Side-chain replacements in a minibinder against a bacterial ParE-like toxin

The target is a bacterial ParE-like toxin domain-containing protein.

Target sequence: MKSETTEKFRLLFAAAPKDCQIRIRGAYRLWKKNPLHPSLRFKKVHPCLPIYSARVDLDWRAVGILEESTLIWFWVGPHQQYEALLKLLLNR

Starting binder sequence: QDEEEREELFRAFQRRFRRLARRYSGFSSRGRSRGHSHRSRRRASLLSRFFILARRVIEEVDPEMAREFLEILLDMFEVMLRRIAQ

In silico complex, binder last:
């Protein structure tokens, strides 16, 4: 599966703590090798929109949108903000 | 004060939202009538959905987070518009 990042994703990555940046890079490499790896919990998170999430670590998540066969990563951040984003997207 | 910040955020969102909608309007492509009709309906639905989501962000999300979420919505909107244009 191909992947790209948005400018927003790259800004969020750069603003993340250094140890988080290392784990985000690690999760990204793992995802490119095996997106089905259990530690990633890679899954579609919206019933209609092609929005996917992956687990970076206990406290951090990444979110992307699938365009054809390319996953475009547009957000990465703390789990609490991820939950707030999903709540809005799922109309909950 | 929060009201003014929310209004500013919404106006900034609207400017970028309209710019993206114009960029992917399909005017420069010589569309086909049958395919064009389906694209138009999907596009209209997408515009409405994202506008509603943005209104909810403005009203329901803390202003500090709202700016980030609106930028997220704009990124998602652009990706979805490109899919329809293809």
């Amino acid at each position: 599966m191909k992947s790209e990042t948005t400018e927003k994703f790259r800004l969020l990555f750069a603003a993340a703590p250094k140890d988080c940046q290392i784990r985000i890079r690690g999760a990204y490499r793992l995802w490119k090798k095996n997106p089905l790896h259990p530690s990633l919990r890679f899954k579609k998170v919206h019933p209609c929109l092609p929005i996917y999430s992956a687990r970076v670590d206990l406290d951090w998540r990444a979110v992307g949108i699938l365009e054809e066969s390319t996953l475009i990563w547009f957000w990465v951040g703390p789990h609490q903000q991820y939950e707030a984003l999903l709540k809005l997207l799922l109309n909950r | 004060q929060d009201e003014e910040e929310r209004e500013e955020l919404f106006r900034a969102f609207q400017r970028r939202f309209r710019r993206l909608a114009r960029r992917y309007s399909g005017f420069s492509s010589r569309g086909r009538s049958r395919g064009h009709s389906h694209r138009s309906r999907r596009r209209a639905s997408l515009l409405s959905r994202f506008f509603i989501l943005a209104r909810r962000v403005i009203e329901e999300v803390d202003p500090e987070m709202a700016r980030e979420f609106l930028e997220i919505l704009l990124d998602m909107f652009e990706v979805m518009l490109r899919r329809i244009a293809q």

All structures and outcomes described here are computed by a model, and none has been measured in an experiment.

1. E68A is predicted to be deleterious. In the starting binder, Glu68 on helix 3 forms a hydrogen bond with the target's Trp75. Alanine has no polar side chain to keep that bond, and the mutant cannot be placed on the target with confidence. The starting design remains the parent sequence.

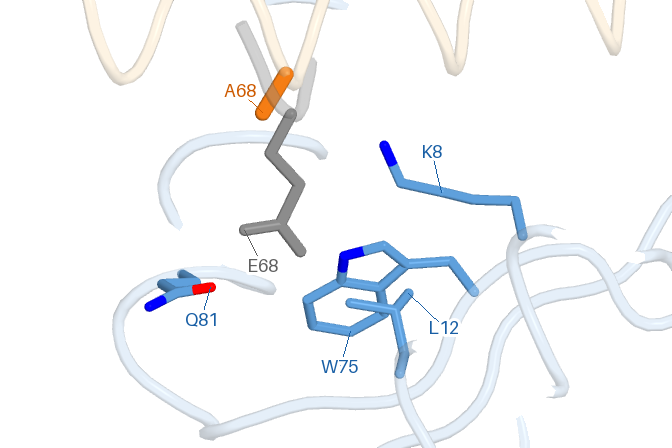
E68A near the target's Lys8, Leu12, Trp75 and Gln81, with the old side chain in gray, the new one in orange and target residues in blue. The close-ups each come from a single predicted structure, whose polar contacts are dashed; only those that persist from model to model count as bonds in the text.

2. For R56M+I72E, the prediction is deleterious. The binder's Arg56, on helix 2, hydrogen-bonds to target Asn91, while its Ile72, on helix 3, rests against target Phe74, Trp75 and Leu85. The mutant has no reliable bound arrangement. Either losing the polar bond or putting a charge against a hydrophobic patch could be responsible.

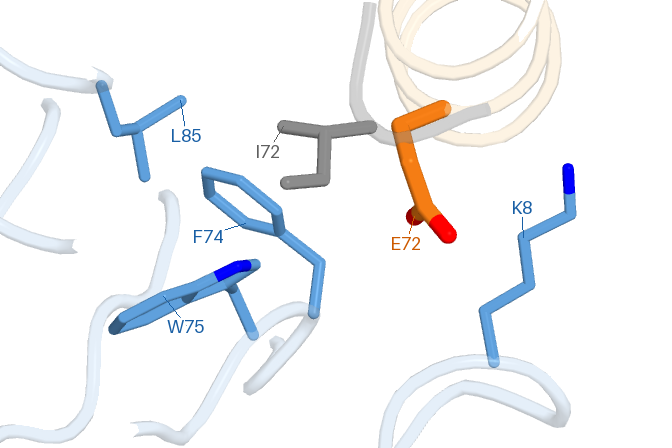
I72E with the target's Lys8, Phe74, Trp75 and Leu85.

3. D75V is predicted to be beneficial. Asp75 on binder helix 3 touches only target Thr6, whereas valine also reaches Lys8 and Phe74, suggesting that this site suits a nonpolar group. Binder Glu68 exchanges its bond to target Trp75 for a salt bridge with Lys8, while binder Phe69 and Glu71 lose packing against Leu88 and Lys8, respectively. This mutant becomes the parent sequence.

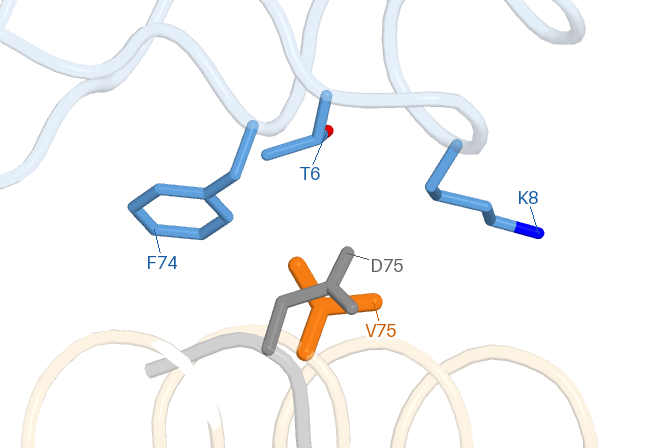
D75V beside the target's Thr6, Lys8 and Phe74.

4. R49H+R56Y, both on helix 2, is predicted to be strongly deleterious. Histidine gives up the contact that binder Arg49 makes with target Leu49. Tyrosine still lies against target Leu88 but lacks Arg56's hydrogen bond to Asn91, and binder Leu53 and Met76 each lose a hydrophobic partner. The long arginines may reach places the rings cannot, though their separate contributions are unknown.

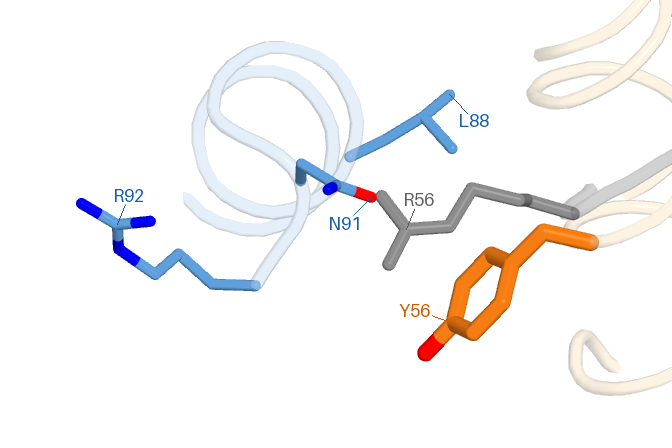
R56Y with the target's Leu88, Asn91 and Arg92.

5. A strongly deleterious effect is predicted for F69L+L73I, on helix 3. Leucine keeps Phe69's contacts with target Ala84 and Leu85, and isoleucine loses only Leu73's glancing touch on target Leu89. Larger changes appear elsewhere: binder Glu68 loses its salt bridge, and Met76 and Met80 separate from target Ile51 and Leu49. The altered shapes may shift how the whole helix sits.

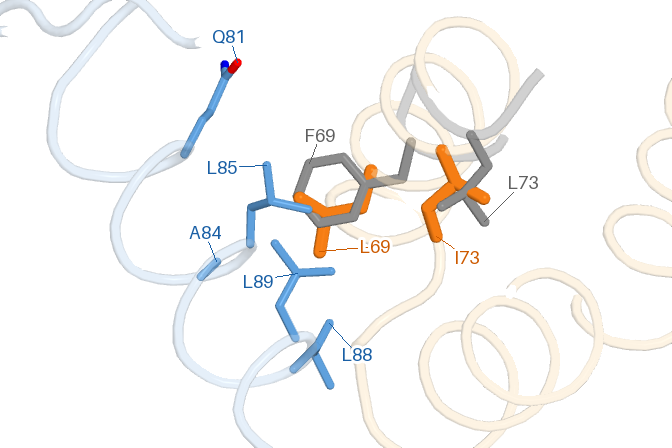
F69L+L73I facing the target's Gln81, Ala84, Leu85, Leu88 and Leu89.

6. I52R+M80L is predicted to be beneficial. Binder position 52, on helix 2, has no lasting target contact with either residue. On helix 3, Leu80 covers the same target residues as methionine: Leu49, Pro50 and Ile65. Binder Leu73 gains contact with target Leu88, while Val75 loses Phe74. The less flexible leucine may suit this hydrophobic patch, but neither replacement can be credited alone. Both enter the parent sequence.

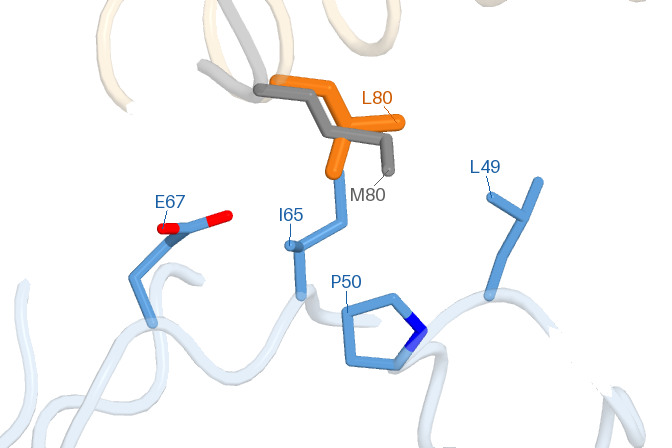
M80L with the target's Leu49, Pro50, Ile65 and Glu67.

7. The prediction for S33G+V79I is beneficial. Binder residue 33 lies in a loop and makes no stable target contact before or after. Ile79 on helix 3 meets the target's Ile65 and Ile72, as valine does. Its extra carbon may fill the space better, although the unchanged contacts neither explain the gain nor exclude a role for glycine. The parent sequence takes on both replacements.

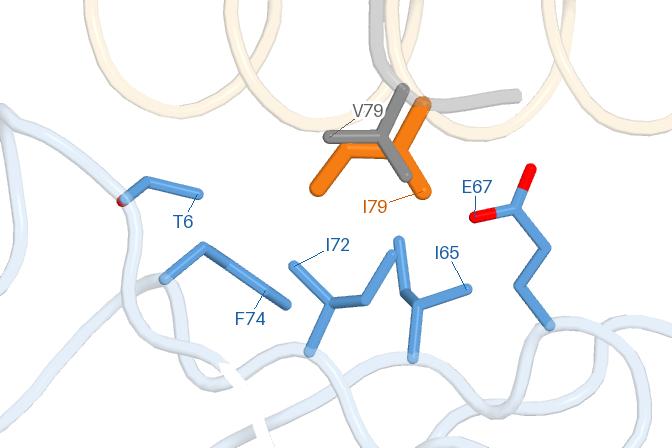
V79I near the target's Thr6, Ile65, Glu67, Ile72 and Phe74.

8. E68A+M76A is predicted to be strongly deleterious. It removes the binder's salt bridge to target Lys8 along with the methionine on helix 3 that spans target Ile51, Ile65, Phe74 and Leu89. No trustworthy complex emerges, plausibly because alanines can supply neither the charge nor the nonpolar bulk.

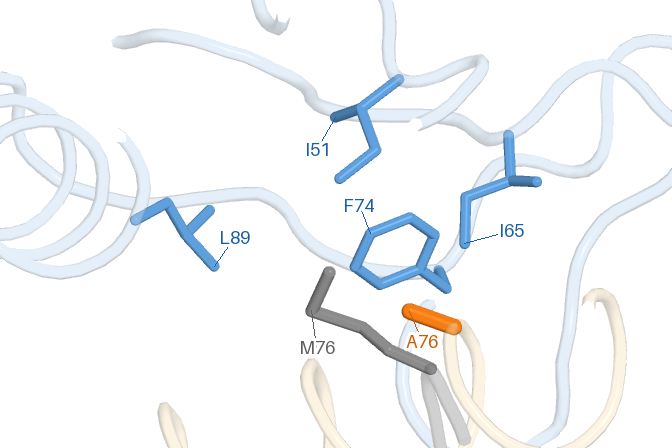
M76A with the target's Ile51, Ile65, Phe74 and Leu89.

9. F69M is predicted to be neutral. The binder's phenylalanine lies against target Ala84 and Leu85; methionine settles on Leu88 instead, and binder Met65 loses contact with target Gln81. One hydrophobic contact apparently substitutes for another, so an aromatic ring seems dispensable here. The parent sequence keeps Phe69.

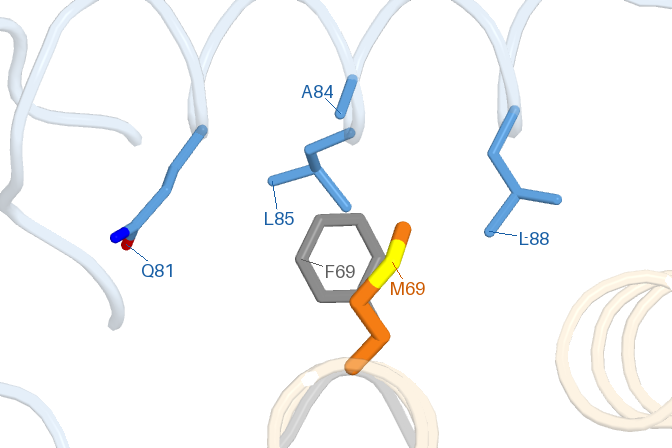
F69M beside the target's Gln81, Ala84, Leu85 and Leu88.

10. R49Q+V75I is neutral in the prediction. Glutamine only brushes target His46 and Leu49, where binder Arg49 rests on Leu49. In the current parent sequence, Val75 meets target Thr6, Lys8 and Phe74, and isoleucine retains only Lys8. These losses carry no evident cost, suggesting some latitude at both positions. Neither replacement is kept.

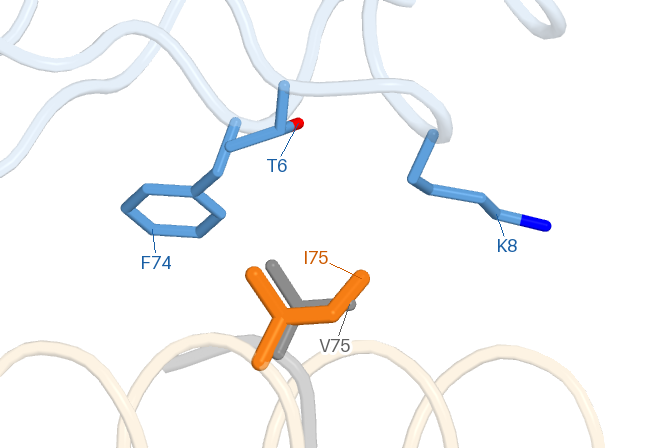
V75I with the target's Thr6, Lys8 and Phe74.

11. A neutral result is predicted for V61L+E71D. Binder loop residue 61 has no persistent target contact in either form. On helix 3, Asp71 forms a salt bridge with target Lys8, which Glu71 only grazes. That gain may be offset by the loss of binder Arg56's bond to Asn91 and Met65's contact with Gln81. The parent sequence stands.

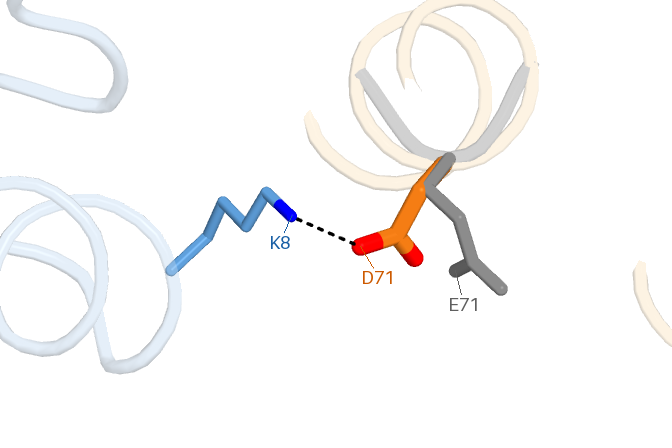
E71D beside the target's Lys8.

12. L53A+E68A is predicted to be strongly deleterious. Leu53 on binder helix 2 touches target Leu88 and Leu89, but alanine reaches only Leu88, and Ala68 cannot pair with target Lys8. Binder Arg49, Arg56 and Met65 also lose interactions, which suggests a general loosening. The share due to L53A is unresolved.

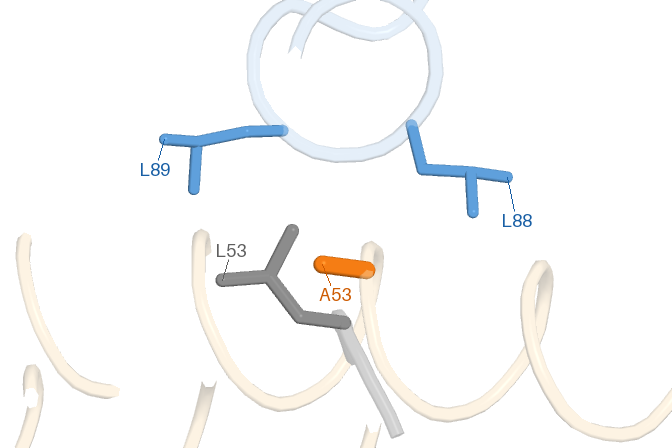
L53A with the target's Leu88 and Leu89.

13. E68A alone, now made in the current parent sequence, is predicted to be strongly deleterious. The salt bridge to target Lys8 disappears, and binder Phe69 loses contact with target Leu85. This replacement could by itself account for the declines in mutants 8 and 12. Together with mutant 1, it suggests that the glutamate is a polar anchor, whether its target partner is Trp75 or Lys8.

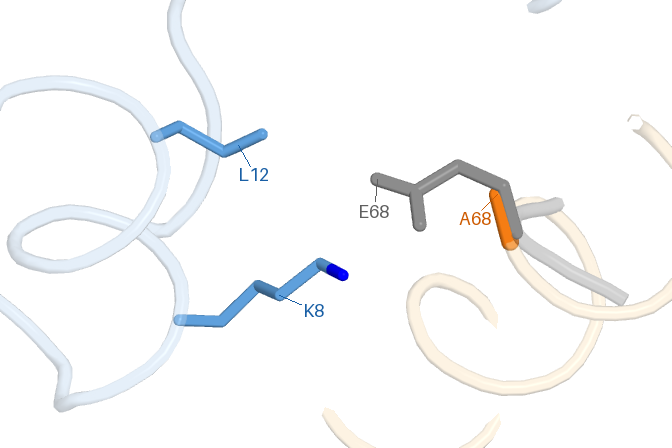
E68A near the target's Lys8 and Leu12.

14. G31R+M65E is predicted to be neutral. Binder loop position 31 makes no sustained target contact with either residue. On helix 3, glutamate gives up Met65's contact with target Gln81. Since that contact also vanishes in neutral mutants 9 and 11, it probably contributes little. The parent sequence is unchanged.

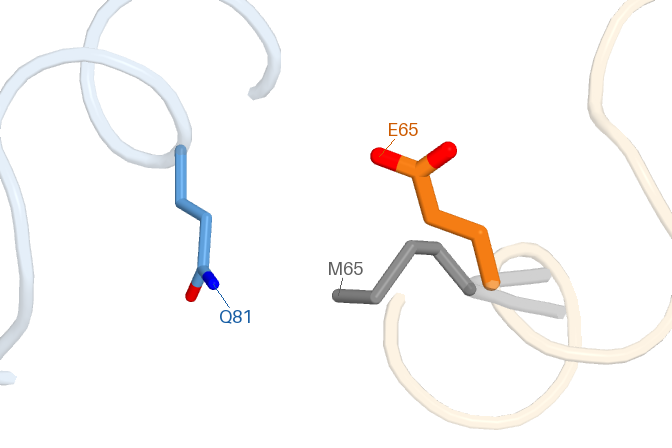
M65E beside the target's Gln81.

15. For R56E+I79F, the predicted effect is strongly deleterious. Binder Arg56 donates hydrogen bonds to target Asn91 and to the backbone of Leu88 and Arg92, a role glutamate cannot fill. Phenylalanine may also be too bulky for the space that binder Ile79 occupies against target Ile65 and Ile72. Both explanations are tentative, as the mutant's position on the target is uncertain.

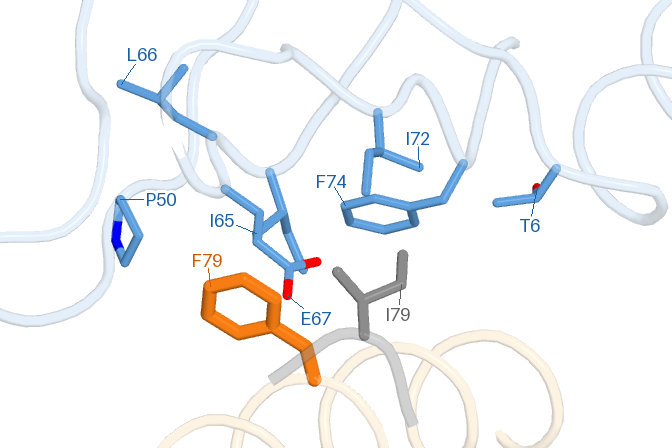
I79F among the target's Thr6, Pro50, Ile65, Leu66, Glu67, Ile72 and Phe74.

16. M76A on its own is predicted to be deleterious. Of binder Met76's partners on the target, alanine keeps Phe74 and loses Ile51, Ile65 and Leu89. Binder Phe69 gains contact with Leu88, but Arg56 loses its bond to Asn91. A long nonpolar side chain appears useful for joining the target's strands to its final helix.

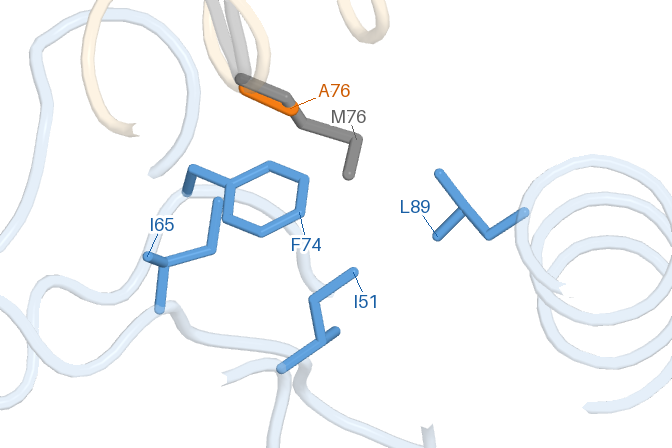
M76A facing the target's Ile51, Ile65, Phe74 and Leu89.

17. R56S+L80I is predicted to be strongly deleterious. Serine loses all of binder Arg56's hydrogen bonds to the target and scarcely reaches Leu88. Ile80 keeps target Leu49 and Ile65 but loses Pro50, as does binder Arg83. A new contact between binder Phe50 and target Leu49 does not make up the difference. Either the short serine or isoleucine's different branching may be at fault.

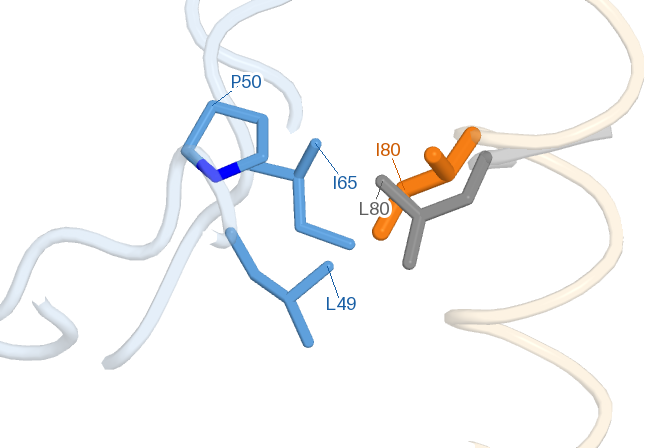
L80I with the target's Leu49, Pro50 and Ile65.

18. The prediction for I72T is strongly deleterious. Threonine at binder position 72 still touches target Phe74, Trp75 and Leu85 but loses Lys8, while binder Arg49 and Met76 part from target Leu49 and Ile51. A smaller side chain bearing a hydroxyl probably matches this hydrophobic surface poorly, even with most neighbors retained.

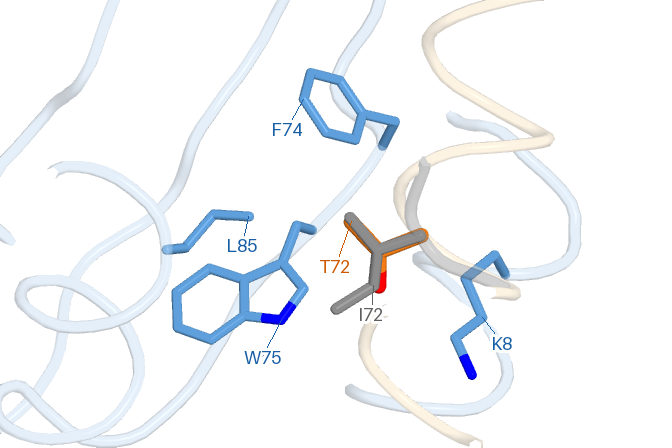
I72T with the target's Lys8, Phe74, Trp75 and Leu85.

19. I72Y+M76V is predicted to be strongly deleterious. These binder positions lie one helical turn apart and both normally contact target Phe74. The mutant yields no dependable model of the complex. Tyrosine may crowd the site beside target Trp75 and Leu85, and valine may be too short to span Ile51, Ile65 and Leu89, but the effects cannot be separated.

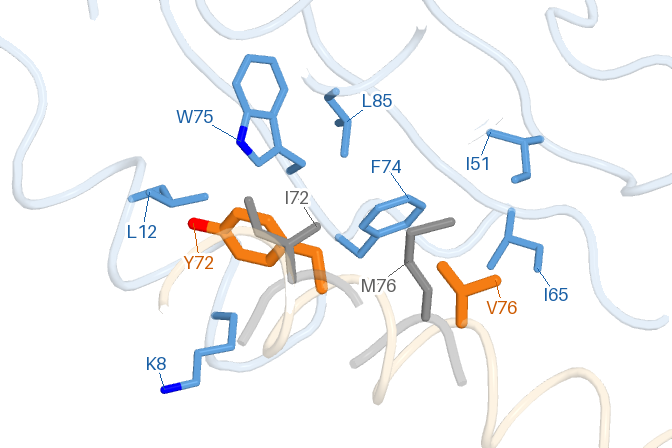
I72Y+M76V among the target's Lys8, Leu12, Ile51, Ile65, Phe74, Trp75 and Leu85.

The best design overall is mutant 7, which carries S33G+I52R+D75V+V79I+M80L relative to the start. It is predicted to be far better than the starting binder, and its interface is modelled with confidence.

Final binder sequence: QDEEEREELFRAFQRRFRRLARRYSGFSSRGRGRGHSHRSRRRASLLSRFFRLARRVIEEVDPEMAREFLEILLVMFEILLRRIAQ

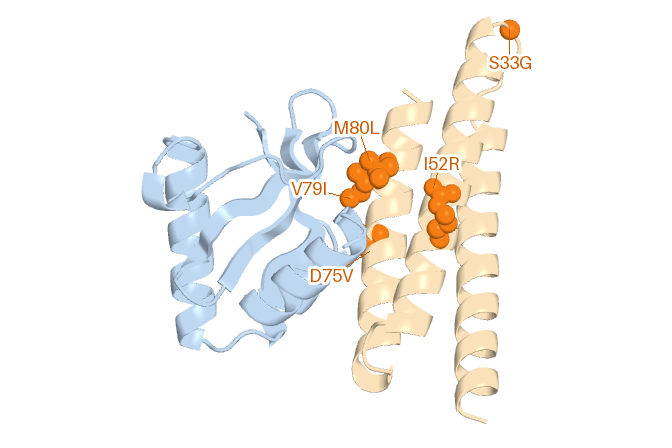
The final complex, with the target in pale blue, the binder in pale orange and the side chains that differ from the start as orange spheres.

Against this target, the predictions favor a hydrophobic face on binder helix 3. They favor isoleucine at binder position 72 against target Phe74, Trp75 and Leu85, and a long methionine at 76 reaching Ile51, Ile65, Phe74 and Leu89. At binder position 75, a compact nonpolar residue such as valine is preferred to aspartate. Binder Ile79 and Leu80 extend this face over target Leu49, Pro50, Ile65 and Ile72, though each is supported only as part of a pair of replacements. Phenylalanine or methionine serves at binder position 69, beside the target helix on which binder Leu53, Val57 and Leu73 also rest.

Around this face, the predictions favor binder Glu68 opposite target Lys8 and, on evidence from double mutants alone, binder Arg56 bonding to the target's C-terminal residues. Binder Arg82, Arg83 and Gln86 add polar contacts at target Leu66 and Glu67, but their importance is untested. Binder positions 31, 61, 65 and 71 appear tolerant. The predictions argue most clearly against alanine at binder positions 68 or 76 and a polar residue at 72, and more tentatively against replacing Arg56 or placing large aromatic rings at 72 or 79.